The target is a bacterial DUF2442 domain-containing protein: MLKVKKVQPNRNLTLNVELSDGRVGAFDMKPFVNKGVFVVLHDYDNFKKVRPFLSGVVWDNGADLSADTISCGLLSPNFKHSQDRVTKF

The starting antibody Fv, with its heavy chain (HC) and light chain (LC) each numbered sequentially: VH: QVQLQQSGAELVRPGTSVKVSCKASGYSLANRYMEWIKQRPGQGLEWIGVINTSSGETNYNEKFRVKATLTADKSSSTAYMQLSSLTSDDSAVYFCARLLNFYWGQGTLVTVSA VL: DIVMTQAAPSVPVTPGESVSISCRSSKSYLDDNGDTQLFWFLQRPGQSPQVLIYRVSERDSGVPDRFSGSGSGTAFTLRISRVEAEDVGVYYCMQEHDSTYTFGSGTRLEIK

Co-folded model of the target and the binder:
Amino acid sequence: MLKVKKVQPNRNLTLNVELSDGRVGAFDMKPFVNKGVFVVLHDYDNFKKVRPFLSGVVWDNGADLSADTISCGLLSPNFKHSQDRVTKF
Amino acid sequence: QVQLQQSGAELVRPGTSVKVSCKASGYSLANRYMEWIKQRPGQGLEWIGVINTSSGETNYNEKFRVKATLTADKSSSTAYMQLSSLTSDDSAVYFCARLLNFYWGQGTLVTVSA
Amino acid sequence: DIVMTQAAPSVPVTPGESVSISCRSSKSYLDDNGDTQLFWFLQRPGQSPQVLIYRVSERDSGVPDRFSGSGSGTAFTLRISRVEAEDVGVYYCMQEHDSTYTFGSGTRLEIK
Repeated sequence: MLKVKKVQPNRNLTLNVELSDGRVGAFDMKPFVNKGVFVVLHDYDNFKKVRPFLSGVVWDNGADLSADTISCGLLSPNFKHSQDRVTKF
Repeated sequence: QVQLQQSGAELVRPGTSVKVSCKASGYSLANRYMEWIKQRPGQGLEWIGVINTSSGETNYNEKFRVKATLTADKSSSTAYMQLSSLTSDDSAVYFCARLLNFYWGQGTLVTVSA
Repeated sequence: DIVMTQAAPSVPVTPGESVSISCRSSKSYLDDNGDTQLFWFLQRPGQSPQVLIYRVSERDSGVPDRFSGSGSGTAFTLRISRVEAEDVGVYYCMQEHDSTYTFGSGTRLEIK
């Protein structure tokens, strides 16, 4: 089962992520933070309170994303041009 | 306001199974997790496990991995816990809770009696 | 696996005085943000537990400011200032790590 092993929030509302299959990349949350339960995450003080939970990630308010959703949007093929988005764990 | 309503008290025989339900109402889309907690009379709280009610993904306290099975029905906003091979040690109040959103059900008393 | 210990099974207190309830974990756990997911609950007689404190020191909405949480690493404290009769019950700490929850043994607050 694909799992998020590590997650770090960035002030530009992206997540640096390490997946259980070894992929490391960035996931852009900006399309999500105007919708439903994610709206409060536009405020970085809320956005930064994220952690792995089960296979995905969870925020304090119970909002979550699955590993599959994160995997589908993960920036990986153009690593050299997105270096400020690559996670350093 | 979210409310967690649990099914009624159960009086059951040793060696049987029982299934407790927990229905969420007053709904919030953020509330996809459900935890289950055991409390024997006059004793403390024990976490049984957690389920993601949308995906069915679970994590169990190892003590309860064989004893308890967590399931959910997303369309009815209902989570279930089944306890198998009941013994007197299983007599307790069982709570459902959404710990990340700070809601607790009212508890379901299960009494296992010969 | 985490073991959460509350060394005092009960604490008597005179109304109006302050009390501290201790909780220790067998290991120190931090999430990816360097935070400890530690909670305090109160269970009043005949009731379901209710949260008081999350993330070590954050009060839930509606919890009076005479309740405060502190600690780090393996040692955590709930402080109750100006104890009132309504504070009677059992206090549990709980830690979440890697989708696993562990409750402390509980500390009963008794008013004399």

All structures and binding outcomes here are computational predictions, with no measurement to confirm them.

## Design 1: HC Y33W

The predicted effect of HC Y33W on binding is unfavorable. In the parent, this CDR-H1 tyrosine lies against target F53, L54, V58 and D64, a mostly hydrophobic patch. Tryptophan keeps most of that and reaches target G62, but gives up L54. The larger ring probably fits the patch less well, and tyrosine stays.

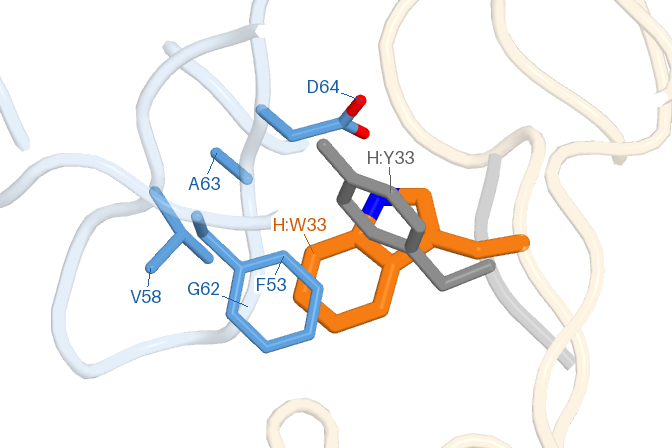
HC Y33W near target F53, V58, G62 and D64, with the parent laid onto the new pose, the old side chain gray, the new one orange and target residues blue. Throughout, dashed lines are the polar contacts of just the one model drawn; the text goes by what most predictions agree on, which may be fewer bonds.

## Design 2: HC L29W

Following HC L29W, the modelled complex is about equally stable. The CDR-H1 leucine only grazes target V37, whereas tryptophan rests against both G36 and V37. The added contact brings no apparent benefit, so the change is not kept.

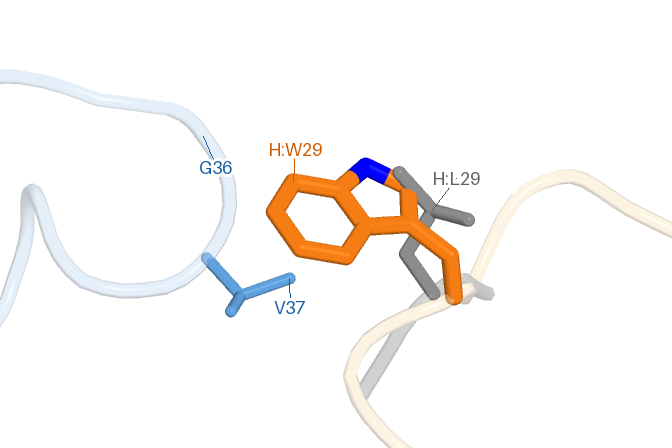
HC L29W beside target G36 and V37.

## Design 3: LC R55N

Should LC R55N be made, recognition of the target is expected to deteriorate. This CDR-L2 arginine forms a salt bridge with target D60 and lies against target K49 despite their like charges. Asparagine is short and neutral, so it cannot supply that bridge, but the variant has no reliable bound model in which to check this explanation. The parent stands.

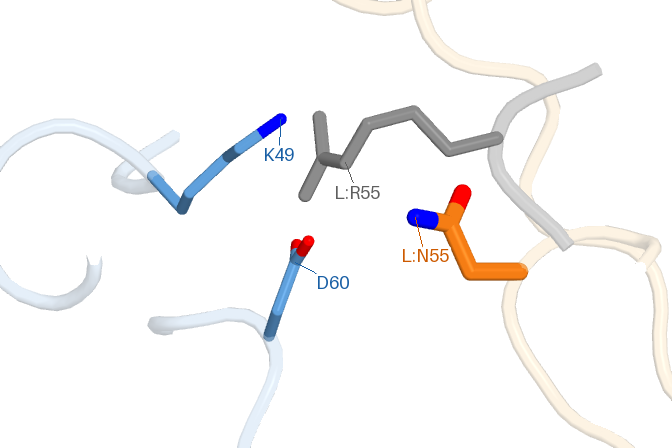
LC R55N with target K49 and D60.

## Design 4: HC L99F

HC L99F is likely an improvement in predicted binding. Neither leucine nor phenylalanine makes consistent contact with the target from this CDR-H3 position, so the effect looks indirect. HC N31 and HC L100 both come to rest on target G62, while HC L100 leaves target F53 and HC N101 loses its hydrogen bond to the backbone of target N61.

The aromatic ring may alter packing within the antibody and shift the neighboring loops, though this mix of gains and losses does not settle the cause. HC F99 becomes part of the parent.

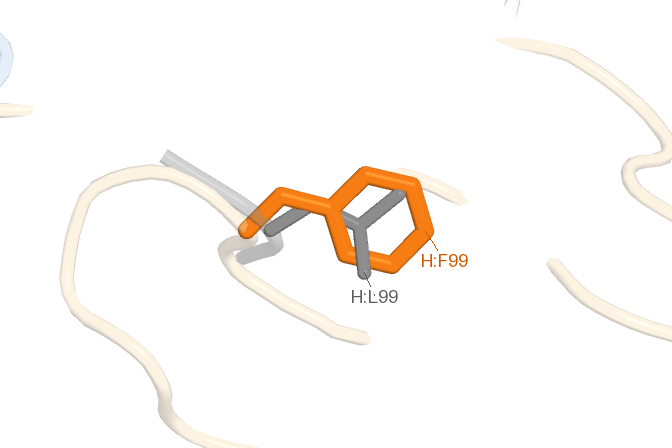
HC L99F, with no target residue near enough to be drawn.

## Design 5: HC E57F

For HC E57F, the computed effect on binding is strongly unfavorable. The CDR-H2 glutamate sits against target L54 and S55 and hydrogen-bonds to both the backbone and side chain of S55. With phenylalanine, the antibody cannot be placed on the target with confidence. A plausible reason is that the ring has no oxygen to accept those bonds. Glutamate is retained.

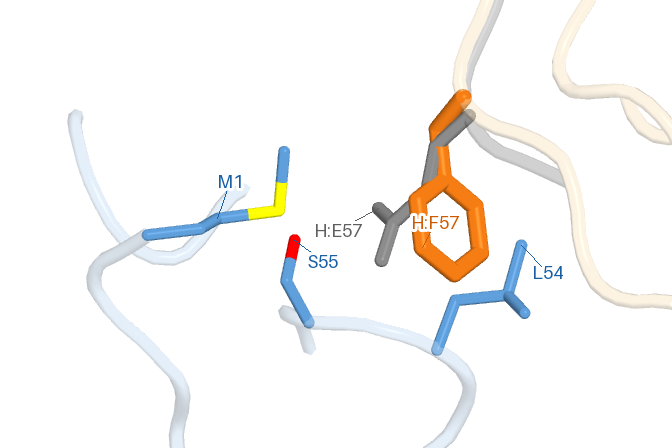
HC E57F laid onto the parent's pose, near target M1, L54 and S55.

## Design 6: LC R55K

After LC R55K, the complex is predicted to be much less stable. Lysine preserves the salt bridge to target D60 and remains close to the positive charge of target K49. Elsewhere, LC D98 gains a salt bridge to target K3, and LC Q37 loses a hydrogen bond to target R51.

That loss may contribute, but the contacts do not explain so large a drop. Positive charge alone is apparently not enough here, and the parent keeps arginine.

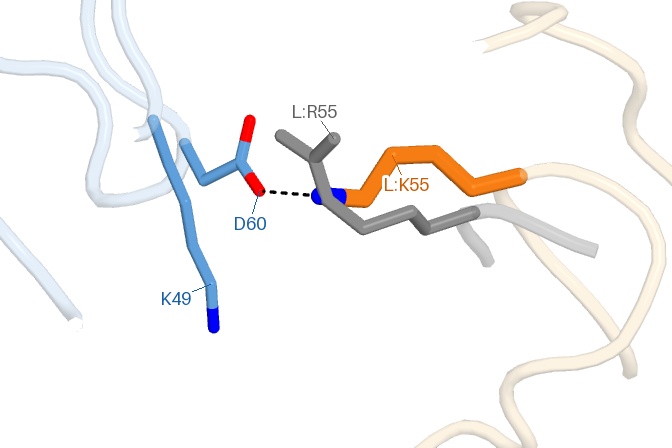
LC R55K next to target K49 and D60.

## Design 7: HC L100P

Make HC L100P, and predicted recognition improves. Leucine at this CDR-H3 position touches target V58 and G62, while proline touches V58 and D60. Next door, HC N101 recovers its hydrogen bond to the backbone of target N61 and also nestles against that residue. HC V50 picks up target L54, although LC D31 loses contact with target R51.

Proline restricts the backbone, so it may hold the loop in a shape that suits its neighbors while still offering a nonpolar surface to target V58. The parent now carries HC L99F and L100P.

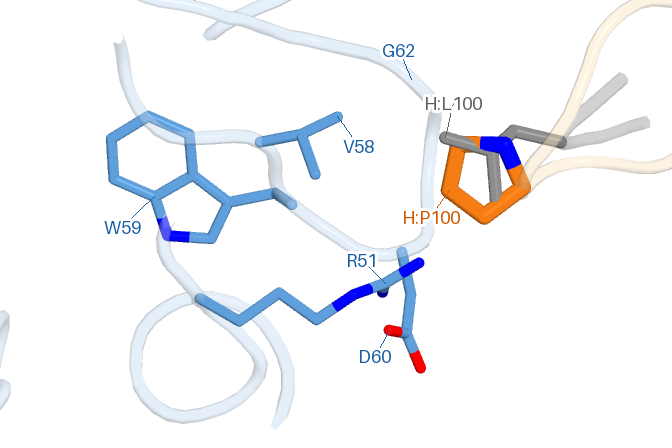
HC L100P among target R51, V58, W59, D60 and G62.

## Design 8: LC S99L

LC S99L is likely a major setback for modelled binding. The CDR-L3 serine fits against target F53 and L54 and hydrogen-bonds to the L54 backbone. The leucine variant yields no trustworthy binding arrangement. Although the neighbors are hydrophobic, leucine is bulkier and has no hydroxyl, so it may crowd the site and forfeit the bond. The change is dropped.

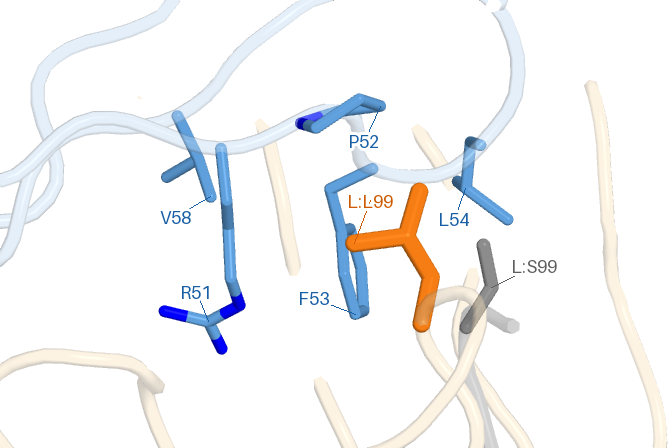
LC S99L placed on the parent's pose, with target R51, P52, F53, L54 and V58.

## Design 9: HC V50I

The prediction for HC V50I is a strongly unfavorable effect on binding. Valine in CDR-H2 contacts target F53 and L54, but isoleucine keeps only F53. HC P100 moves off target V58 and gains N61 and G62, and HC N101 loses its hold on target N61. A new hydrogen bond from HC N52 to target D64 does not make up the difference.

One extra methylene seems enough to disturb a closely fitted region, so valine stays.

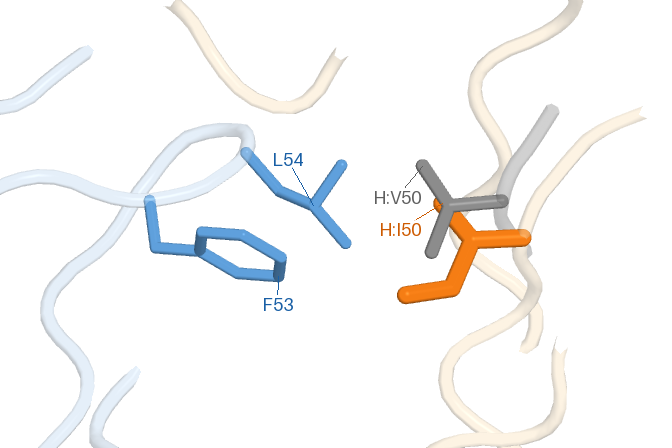
HC V50I beside target F53 and L54.

## Design 10: LC E58W

Following LC E58W, the computed complex is far less stable. In the parent, this CDR-L2 glutamate forms a salt bridge with target K49, which may also ease the repulsion between that lysine and LC R55. Tryptophan removes the charge and adds bulk, and either could be why its bound position is uncertain. The parent is unchanged.

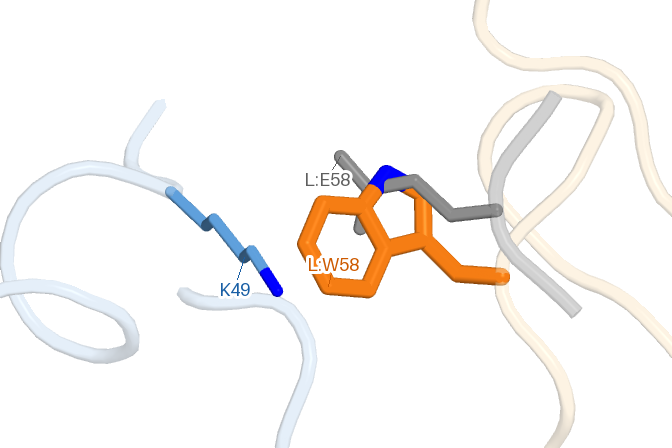
LC E58W with target K49.

## Design 11: HC P100Y

Should HC P100Y be made, recognition is predicted to worsen. Proline contacts target V58 and D60. Tyrosine keeps V58, trades D60 for G62, and both touches and hydrogen-bonds to target R51, which LC D31 also regains.

The losses lie elsewhere: HC V50 leaves target L54, HC N101 no longer rests against target N61, and the salt bridge from LC E58 to target K49 breaks. The large ring appears to make its contacts at the expense of the wider fit. Proline remains.

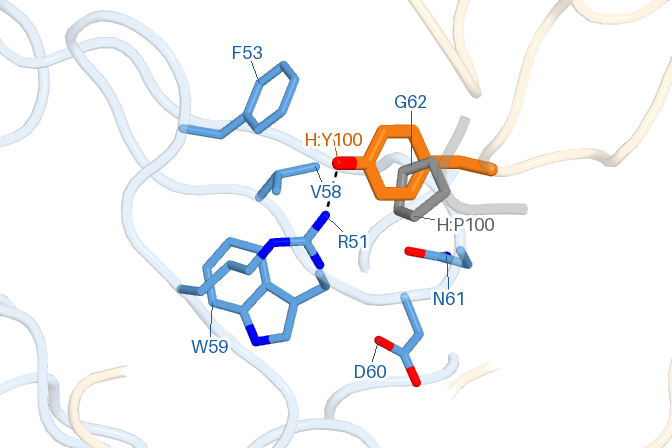
HC P100Y amid target residues including R51, V58, D60 and G62.

## Design 12: HC E57Y

HC E57Y looks like a severe setback for predicted binding. The glutamate's contacts with target L54 and S55 disappear, and the antibody adopts a different pose with tyrosine against target S82. Both aromatics tried here fare badly, which suggests that a hydroxyl on a ring cannot stand in for the carboxylate at target S55. The parent keeps glutamate.

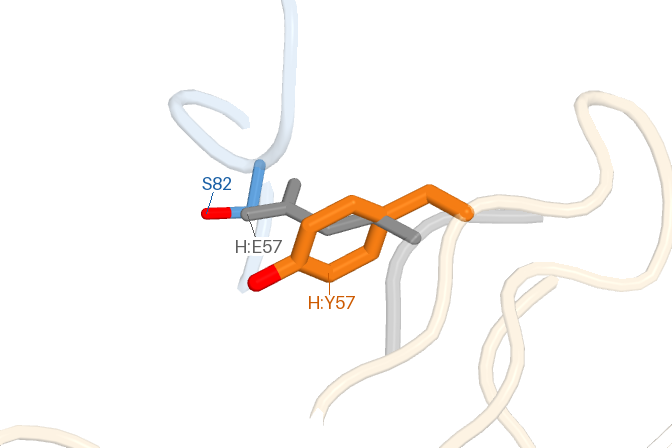
HC E57Y near target S82, with the parent overlaid on the new pose.

## Design 13: HC P100S

The modelled effect of HC P100S on binding is very unfavorable. Where proline sits against target V58 and D60, serine only brushes D60, N61 and G62. HC N101 loses its hydrogen bond and packing with target N61, and HC V50 loses target F53, though LC D32 gains target P52.

Serine is small, polar and more flexible, which supports the idea that proline supplies both shape and nonpolar contact. The change is discarded.

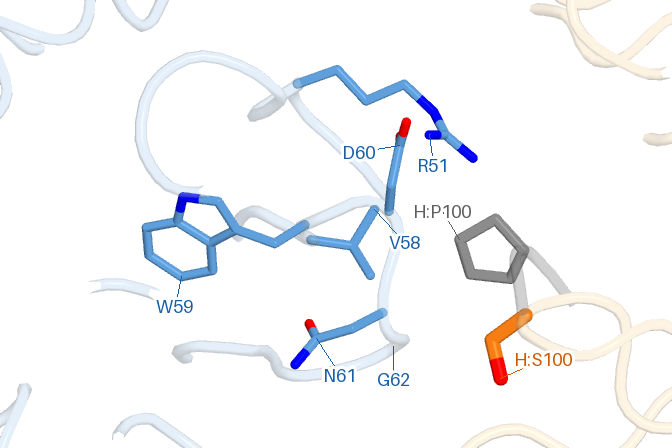
HC P100S near target residues including V58, D60, N61 and G62.

## Design 14: HC Y33L

With HC Y33L, the complex is expected to be less stable. Leucine retains target F53 and V58 but misses L54 and D64. HC P100 gains contact with target G62, and LC N33 loses target P9. Leucine and tryptophan both give up target L54, so tyrosine seems to have the shape to span this patch, and it stays.

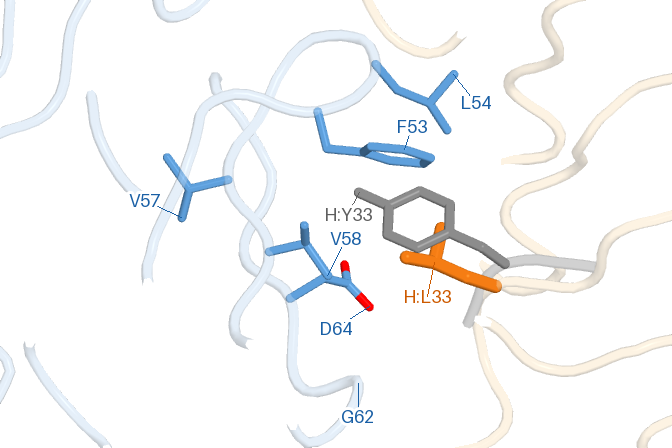
HC Y33L facing target residues including F53, L54, V58 and D64.

## Design 15: HC R98F

If HC R98F is made, predicted recognition deteriorates sharply. This arginine at the start of CDR-H3 has no persistent contact with the target, yet the variant has no dependable binding pose. Interface contacts do not explain the result, although the arginine might support the loop from within the antibody. It is left in place.

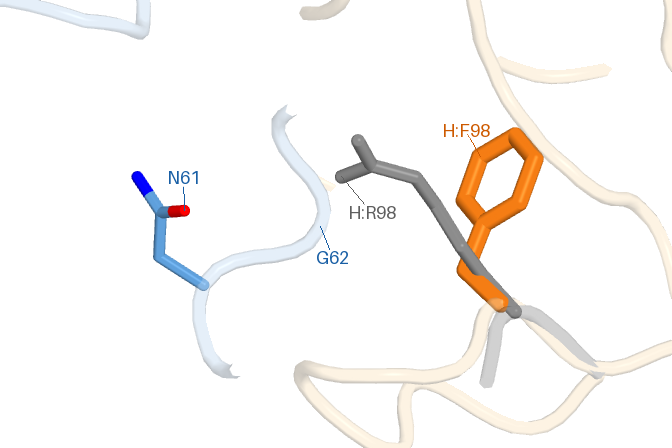
HC R98F superimposed on the parent's pose, with target N61 and G62.

## Design 16: HC N52H

HC N52H is likely a gain in computed binding. Asparagine at this CDR-H2 position only skims target L54, whereas histidine hydrogen-bonds to target D64, already the salt-bridge partner of HC R32. Histidine's slightly longer reach probably lets it bond to the carboxylate without displacing other contacts. It joins HC L99F and L100P in the parent.

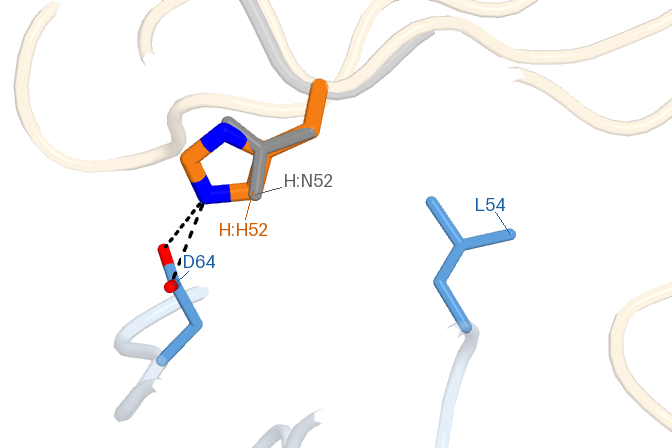
HC N52H with target L54 and D64.

## Design 17: LC R55V

LC R55V has an unfavorable predicted effect on binding. Valine makes no lasting target contact, so the salt bridge to target D60 and the packing against target K49 both go. New contacts from HC A30 to target A63 and from HC P100 to target G62 do not compensate.

Since lysine keeps the bridge and still fares badly, arginine's reach and flat guanidinium group may matter beyond its charge. The change is not kept.

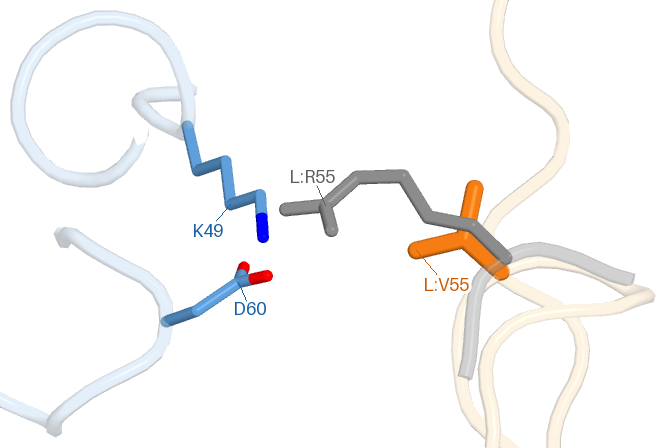
LC R55V alongside target K49 and D60.

## The resulting Fv

The best design carries HC N52H, L99F and L100P. It is predicted to bind far better than the starting Fv, and its interface is modelled with confidence.

Its sequence: VH: QVQLQQSGAELVRPGTSVKVSCKASGYSLANRYMEWIKQRPGQGLEWIGVIHTSSGETNYNEKFRVKATLTADKSSSTAYMQLSSLTSDDSAVYFCARFPNFYWGQGTLVTVSA VL: DIVMTQAAPSVPVTPGESVSISCRSSKSYLDDNGDTQLFWFLQRPGQSPQVLIYRVSERDSGVPDRFSGSGSGTAFTLRISRVEAEDVGVYYCMQEHDSTYTFGSGTRLEIK

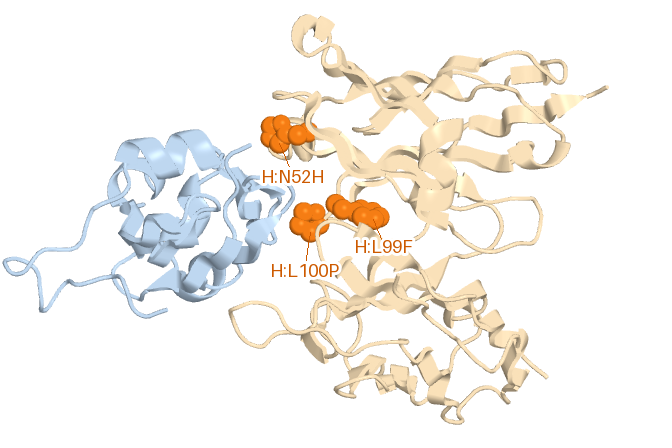
The whole final complex, with the target pale blue, the binder pale orange and the side chains that differ from the start as orange spheres.

## What this target wants

The predictions favor a close fit around target F53, L54 and V58. That means tyrosine at HC 33, valine at HC 50, a compact proline at HC 100 and a small, hydrogen-bonding serine at LC 99. Phenylalanine at HC 99 and arginine at HC 98 are also favored, apparently for indirect reasons.

Around that patch, they favor specific polar partners: HC E57 for target S55, HC H52 for target D64, LC R55 for target D60 and LC E58 for target K49. The final model also pairs HC R32 with target D64, and LC Q37, E96 and Y101 with target R51, though no design tests those positions.

The changes to avoid, going by the predictions, are aromatics in place of HC E57 or LC E58, extra bulk at HC 33, HC 50 or LC 99, and tyrosine or serine at HC 100. Even conservative swaps such as HC V50I and LC R55K carry a large predicted cost.